Substitutions in a nanobody designed against CsrA

The target is the carbon storage regulator CsrA from Pseudomonas.

Target sequence: MGYLVKNFSSGQSVSITLAEDADCLELAKRMAGTGIRINTIKAKASNARIGFHAPAGLTPKKHYDDHLREGFLALTRKVDEAICITIQPWADPQAALLSLKREGIWVVFFGPHNGGIKLLIQAPQELLVLREELVR

Starting nanobody, numbered sequentially like the target: EVQLVESGGGQVETGGSLRLSCQASGSILNFNQMAWFRQRPGKEREFVATISNIGNRITYGSSVKGRFTISRDNAKSTVYLQMNSLKPEDTAVYYCYAYSPDRISWGQGTQVTVSS

In silico complex, binder last:
């Protein structure tokens, strides 16, 4: 598990993709287990400070523009709240990794919004994007 | 809190057909995906079919592809599973599943029994 902290202005994004040398068997286990955690550390008028916990083999990269397409998921998260991204109960973990390799995960940050931030998430349908309090 | 109630289970002979329904207590448009799972005797719960509200994308488990059809009626807040060419190995409790980032719901299940 790696941990990364980045600052975002409204409309900026992160992509999370497979590293070229990723151990896909181990990564499938990690994604079926704890997965990726994204948390709001600070939310201010012009920017947000965001933490990323991701398994080895996944590479978060910041972008200064959004990459929104149709079919995104929307969540609002306050300071200290998180989302988790794991594998859907209907999905085969290896199929989920193939989709992740093909599509990546894209998260766009907008804020301030109701004392927090708004996240727009575009992820393969095989991934389970869930507010943290519903995990388990 | 959305509740899911399955119906339409029962006993049928090999080669027969059944149609399952999953009634949601609220609009199914509030969910990104709806799905059917089943739990065969002595086995873990397994995926049967899913339908998303984006592009109406549908995926089937390999053991049911070609025999089962998932569909939805948004006005009735209902998801269906049409099961044709039933086999004894399709005997299971069938569960409805609904997903969004803000909520997950499971139904209580409906029994399907396929006799030889």
């Amino acid at each position: 598990m790696g941990y990364l902290v980045k600052n975002f202005s409204s409309g900026q994004s992160v992509s999370i993709t497979l590293a070229e040398d990723a151990d896909c068997l181990e990564l499938a286990k990690r994604m079926a287990g704890t997965g990726i955690r994204i948390n709001t550390i600070k939310a201010k008028a012009s920017n947000a400070r965001i933490g990323f916990h991701a398994p080895a083999g996944l590479t978060p990269k910041k972008h200064y523009d959004d990459h929104l397409r149709e079919g995104f998921l929307a969540l609002t998260r306050k300071v200290d709240e998180a989302i988790c991204i794991t594998i859907q109960p209907w999905a085969d973990p290896q199929a989920a990794l193939l989709s992740l390799k093909r599509e990546g995960i894209w998260v766009v940050f907008f804020g301030p919004h109701n004392g927090g931030i708004k996240l727009l998430i575009q992820a393969p349908q095989e991934l389970l994007v869930l507010r943290e309090e519903l995990v388990r | 809190e959305v509740q899911l109630v399955e119906s339409g289970g029962g006993q049928v002979e090999t080669g027969g057909s059944l149609r399952l329904s999953c009634q949601a207590s609220g609009s199914i448009l509030n969910f990104n995906q709806m799905a059917w799972f089943r739990q065969r005797p002595g086995k873990e719960r397994e995926f049967v079919a899913t339908i998303s509200n984006i592009g109406n994308r549908i995926t089937y488990g390999s053991s049911v592809k070609g025999r089962f059809t998932i569909s939805r009626d948004n006005a009735k807040s209902t998801v269906y599973l049409q099961m044709n060419s039933l086999k004894p190995e399709d005997t299971a409790v069938y569960y409805c599943y609904a997903y969004s980032p803000d909520r997950i719901s499971w139904g209580q299940g409906t029994q399907v029994t396929v006799s030889s």

All structures and binding effects here are predictions drawn from computer-generated interfaces, and none is a measurement.

1. The first mutant carries T50V in the binder's CDR2, where threonine packs against target W90. With this substitution, interaction with the target is predicted to be favoured. Valine keeps the contact with W90, and binder Q33 gains a hydrogen bond to target Q88. Valine resembles threonine in shape but has a methyl group in place of the hydroxyl, which probably makes it a better neighbour for the tryptophan ring. T50V is carried forward.

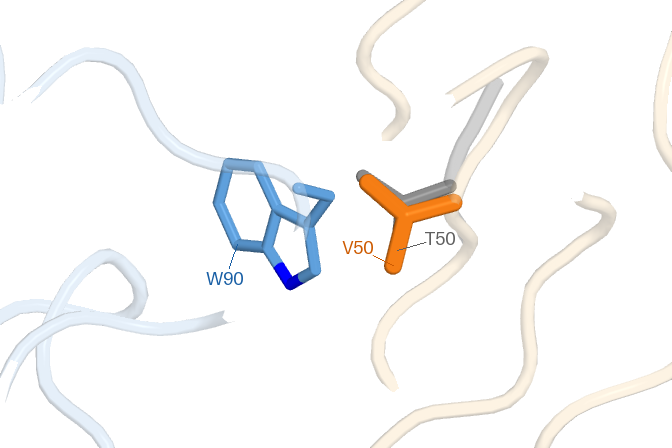
T50V beside target W90, with the old side chain in gray, the new one in orange and the target in blue. Each close-up shows one of several predicted models, with close polar atoms joined by dashes; the description keeps to bonds found in a majority of the models.

2. This mutant combines Q33H in CDR1 with I54Y and R57H in CDR2. Binder Q33 packs against target W90 and hydrogen-bonds to Q88, W90 and the backbone of Q125. Binder I54 touches target G71, while binder R57 lies against Q125 and near the like charge of target R102. Once these substitutions are introduced, the modelled interaction weakens greatly. H33 and H57 only graze the target, and Y54 finds no lasting contact. Losing the glutamine's hydrogen bonds is a plausible cause, but the substitutions cannot be judged separately. All three are discarded.

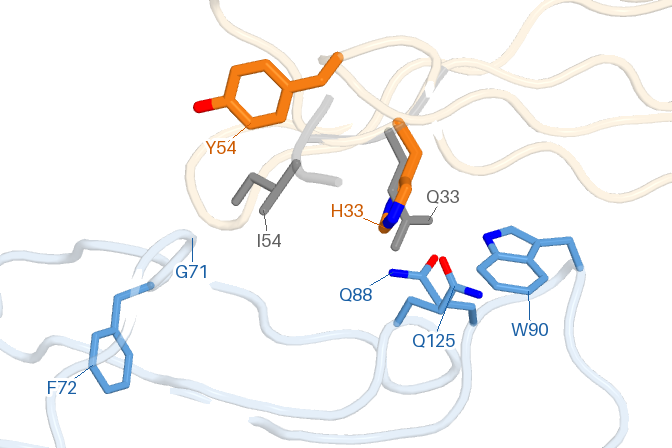
Q33H and I54Y, shown with target G71, F72, Q88, W90 and Q125.

3. S52A removes the hydroxyl from a CDR2 serine that only brushes target Q125. The mutant should bind about as avidly as the running best, according to the prediction. Alanine is just as marginal a neighbour of Q125. Elsewhere, binder Y99 gains contact with target L130, and binder Q33 loses its bond to Q88. The hydroxyl seems to do little in this setting, and the running best keeps its serine.

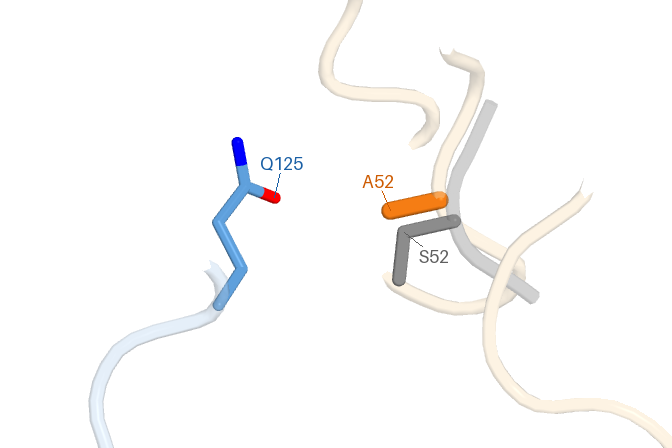
S52A next to target Q125.

4. Y99G replaces a CDR3 tyrosine that packs against target L128 and V129 and hydrogen-bonds to the V129 backbone. Assuming the binder acquires it, the complex is expected to be much less stable. Glycine makes no lasting contact, and the binder also loses the contacts of Q33 with target W90 and of F37 with target P89. New ones appear in CDR2, where I54 meets target E70 and R57 bonds to Q125 and forms a salt bridge with E126, but they do not compensate. Glycine probably leaves the hydrophobic strand uncovered and makes CDR3 too flexible. The substitution is dropped.

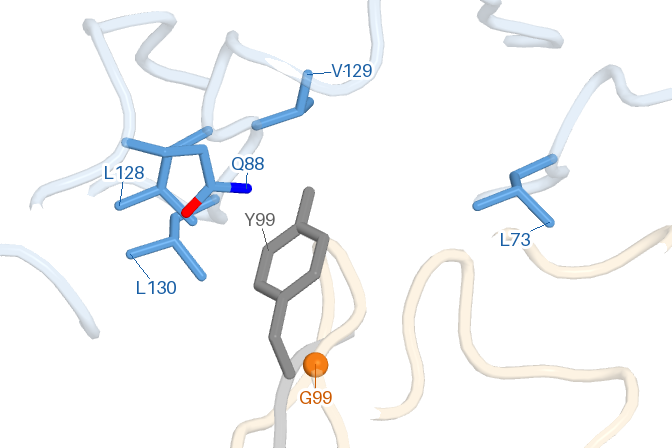
Y99G, shown with target L73, Q88, L128, V129 and L130.

5. D102E lengthens an acidic CDR3 residue whose contact with target R131 is a hydrogen bond involving the backbone. Relative to the running best, it yields a roughly equivalent binder in the prediction. Glutamate preserves that bond and reaches target L75, while binder Q33 again loses its bond to Q88. The position appears to accept either length of acidic side chain, and aspartate stays.

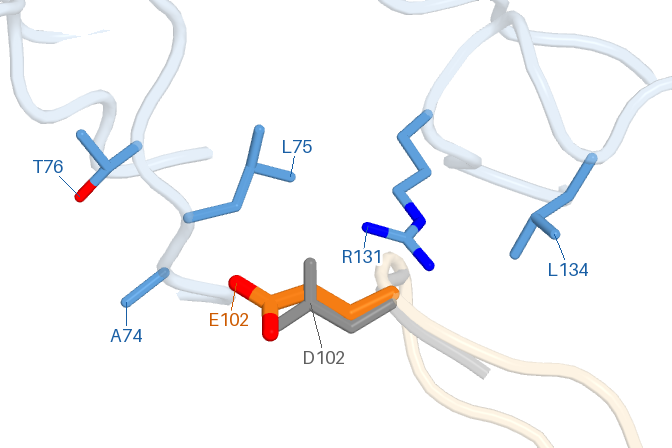
D102E, shown with target A74, L75, T76, R131 and L134.

6. P101T alters a CDR3 proline that rests on target L73 and L75 and forms a backbone-to-backbone hydrogen bond with R131. If it is introduced, binding is predicted to weaken sharply. Threonine still touches both leucines and adds V129, and binder I104 gains target L128, but the backbone bond to R131 disappears. The proline ring probably holds the loop in the shape needed to pair with the target strand, something that extra side-chain contact cannot replace. Proline is retained.

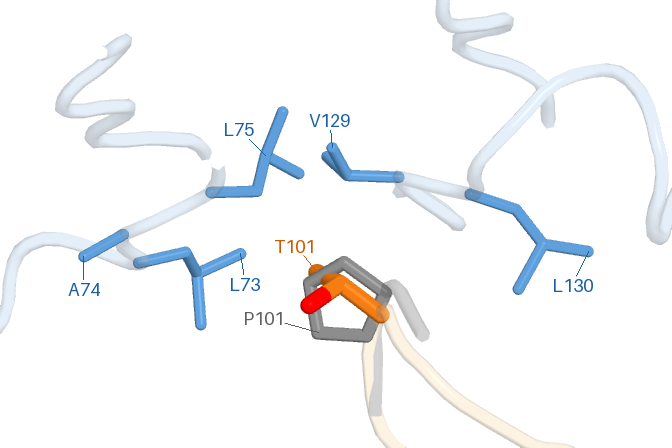
P101T, shown with target L73, A74, L75, V129 and L130.

7. This mutant has N32D in CDR1, S52R in CDR2 and P101V in CDR3. Binder N32 packs against target L73, S52 skims Q125, and P101 covers L73 and L75 while pairing with the R131 backbone. Under these substitutions, the computed interaction is disfavoured. D32 leaves L73, a poor partner for a charged group, and R52 settles against Q125. Like threonine, V101 touches L73, L75 and V129 but lacks the bond to R131. This fits a structural role for proline, although its share of the loss is not isolated. None of the three is kept.

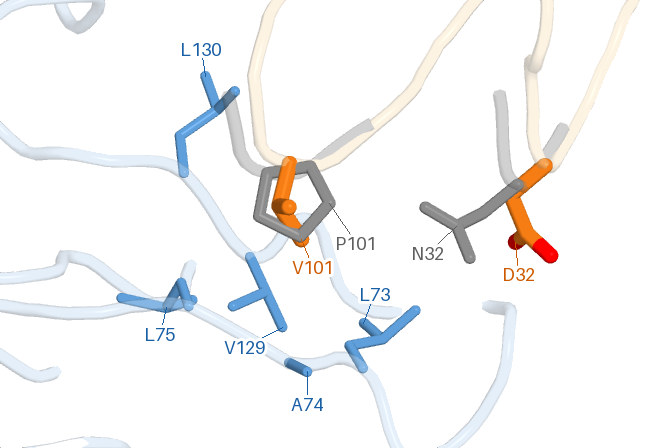
P101V and N32D, shown with target L73, A74, L75, V129 and L130.

8. D102G removes the side chain from the CDR3 aspartate that hydrogen-bonds to target R131. Once it is introduced, the predicted interaction becomes far weaker. Glycine makes backbone bonds with target V129 and R131, but binder P101 loses both L75 and its own bond to R131, and binder N32 loses L73. Binder R103 also comes near the like charge of target R131. Since glutamate is tolerated here, the likely problem is that glycine lets the loop rearrange, perhaps helped by the missing negative charge. The running best is unchanged.

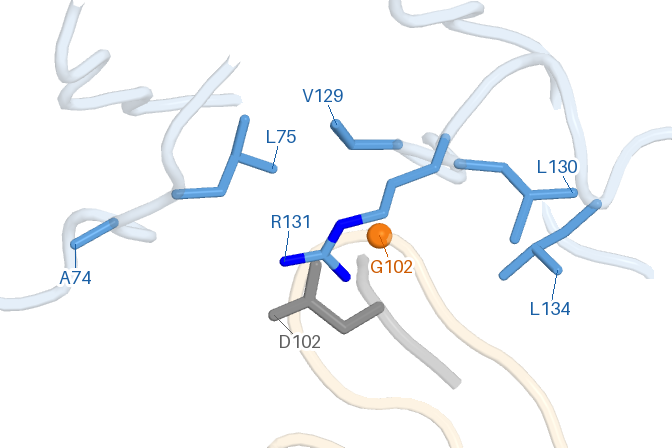
D102G, shown with target A74, L75, V129, L130, R131 and L134.

9. V50R puts a long, charged side chain in place of the CDR2 valine that packs against target W90. This mutant is expected to bind less avidly than the running best. Arginine still contacts W90 and adds a hydrogen bond to target Q125, while binder Q33 loses its bond to Q88. Valine outperforms both threonine and arginine, which suggests that this site prefers a compact nonpolar group even to one offering an extra hydrogen bond. Valine stays.

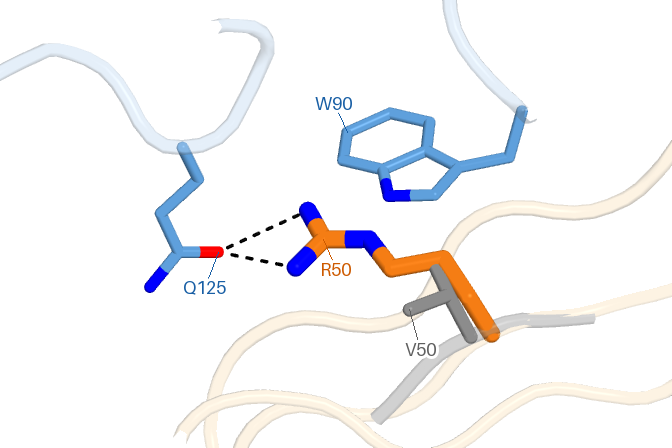
V50R, shown with target W90 and Q125.

10. R103E reverses the charge of a binder CDR3 residue that has only a glancing contact with target L134. Assuming the binder acquires it, the modelled complex will be about as stable as before. Glutamate is equally peripheral, so charge here seems to matter little. The bond from binder Q33 to target Q88 vanishes, as it does in mutants 3 and 5, again without a clear cost, so it probably contributes little. The substitution is not adopted.

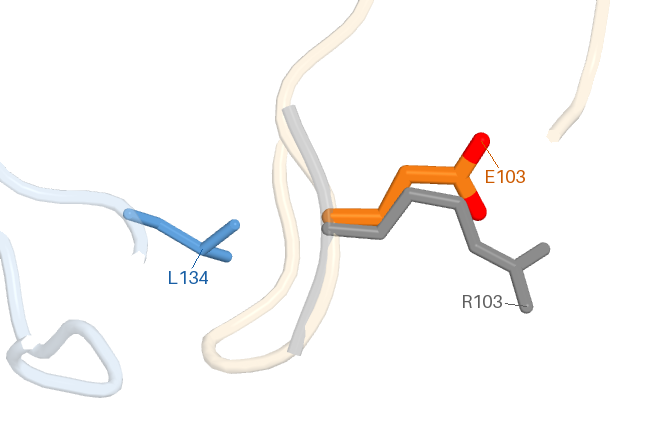
R103E near target L134.

11. Q33T shortens the CDR1 glutamine that lies against target W90 and hydrogen-bonds to Q88, W90 and the Q125 backbone. Relative to the running best, it makes a poorer predicted binder. Threonine holds no stable contact, binder F37 and Y97 both lose target P89, and Y97 loses its hydrogen bond to Q88. Gains by binder I54, R57 and Y99, at target E70, Q125 and L130 respectively, do not make up for this. Glutamine's reach and amide group seem to secure this side of the interface, consistent with the histidine in mutant 2. Q33 is retained.

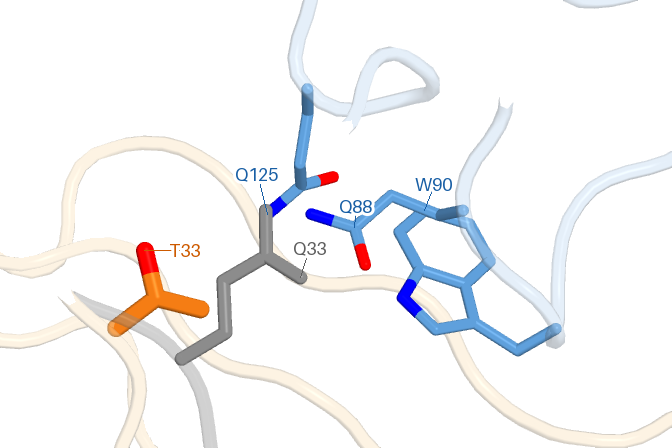
Q33T, shown with target Q88, W90 and Q125.

12. This mutant combines L29S in CDR1, N56G in CDR2 and Y99P in CDR3. Binder L29 and N56 have no persistent target contacts, whereas Y99 packs against target L128 and V129 and bonds to the V129 backbone. If these substitutions are introduced, binding is predicted to improve. S29 and G56 remain out of contact, and P99 keeps only L128. Binder N30 now packs against target A74 and hydrogen-bonds to its backbone, and binder S52 bonds to Q125, while Q33 gives up its Q88 bond and its packing on W90. Unlike glycine, proline at 99 may both cover L128 and stiffen the loop, but no single substitution can be credited. All three are carried forward.

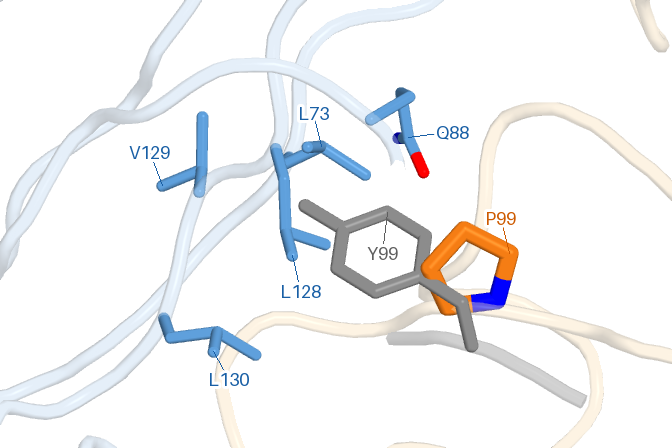
Y99P, shown with target L73, Q88, L128, V129 and L130.

13. M34L changes a CDR1 methionine that makes no regular contact with the target. With this substitution, the modelled interaction is disfavoured. Leucine is also out of contact, while binder I54 gains target E70 and binder T59 gains a hydrogen bond to Q125. These contacts do not explain the loss. This position usually faces the nanobody core, so a branched side chain might disturb the support for the loops. Methionine stays.

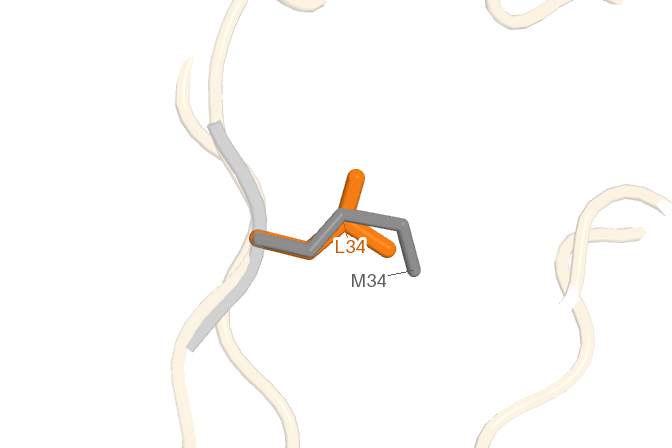
M34L, with no target residue close enough to be drawn.

14. This mutant carries Q33Y in CDR1 with I51V and R57K in CDR2. Binder Q33 hydrogen-bonds to target W90 and the Q125 backbone, and I51 just brushes Q125. Binder R57 lies near target R102, packs against Q125, hydrogen-bonds to target S99 and Q125, and forms salt bridges with target E103 and E126. Once the substitutions are introduced, the predicted interaction weakens greatly. No reliable binding pose emerges, so new contacts cannot be assigned. Tyrosine may be too bulky at 33, or lysine may fail to reproduce arginine's network, but the causes cannot be separated. The set is discarded.

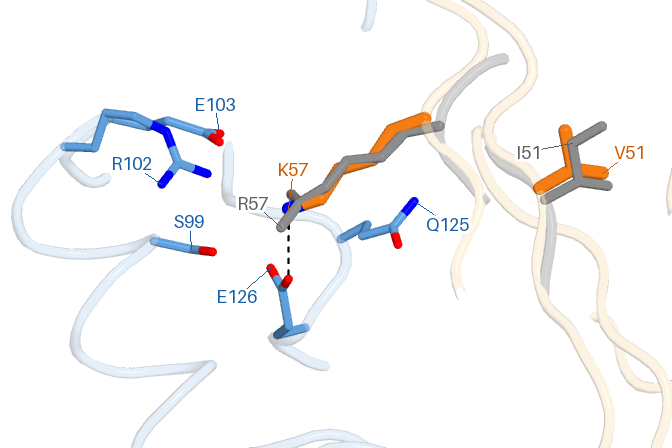
R57K and I51V, shown with target S99, R102, E103, Q125 and E126.

15. N30D converts an amide to an acid at the CDR1 residue that packs against target A74 and hydrogen-bonds to its backbone. The mutant is predicted to bind less avidly than the running best. Aspartate loses hold of A74, and this is not offset by a new salt bridge from binder D102 to target R131 or a bond from binder T59 to Q125. Asparagine can donate a hydrogen bond to a backbone carbonyl and aspartate cannot, which may account for the difference. N30 is retained.

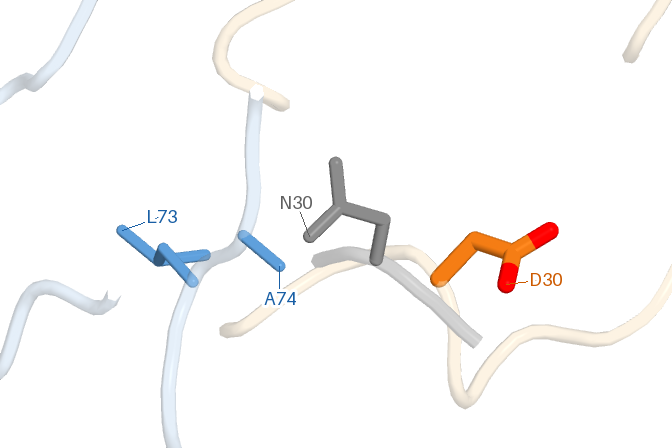
N30D, shown with target L73 and A74.

16. S52A is tried again, now in a binder whose CDR2 serine hydrogen-bonds to target Q125. Assuming the binder acquires it, the complex is expected to be more stable. Alanine forfeits the bond and only grazes Q125, so the contacts do not account for the gain. Possibly the bond does not repay the cost of stripping water from the hydroxyl. The same substitution is neutral in mutant 3, a reminder that its effect depends on the rest of the binder. S52A is carried forward.

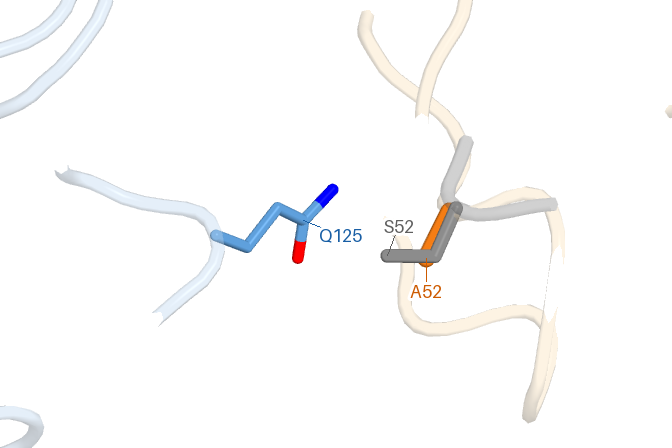
S52A next to target Q125.

The best design overall is mutant 16, which differs from the start by L29S, T50V, S52A, N56G and Y99P. It is predicted to bind far better than the starting nanobody, and its interface is modelled with confidence.

Final sequence: EVQLVESGGGQVETGGSLRLSCQASGSISNFNQMAWFRQRPGKEREFVAVIANIGGRITYGSSVKGRFTISRDNAKSTVYLQMNSLKPEDTAVYYCYAPSPDRISWGQGTQVTVSS

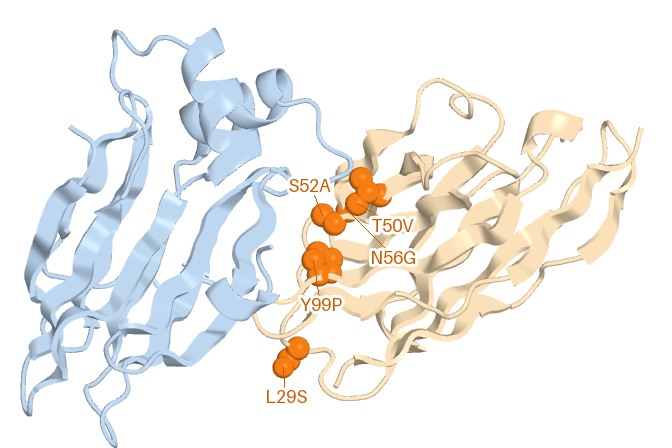
The final complex, with the target in pale blue, the binder in pale orange and the side chains that differ from the start as orange spheres.

Around target Q88, P89 and W90, the predictions favour a compact nonpolar valine at binder position 50 and a glutamine at 33 that bonds to W90 and the Q125 backbone. Binder F37, F47, T59 and Y97 complete this patch, though they are never varied.

Along the target strands bearing L73 to L75 and L128 to R131, the predictions favour a CDR3 that holds its shape and covers hydrophobic side chains. This means proline at binder position 101, an acidic residue at 102, and proline or tyrosine at 99, with the untested I104 resting on target L130. In CDR1, they favour asparagine at 30, against target A74, and methionine at 34. The best design also has alanine at 52 and keeps N32 on target L73, I54 on E70 and R57 paired with E126, although those last three are changed only in combinations.

The predictions argue against glycine at binder positions 99 and 102, aspartate at 30, arginine at 50, and the replacements tried for Q33 and P101. Added hydrogen bonds or salt bridges are no guarantee of better predicted binding, especially when they come at the expense of loop shape or of the fit around target W90.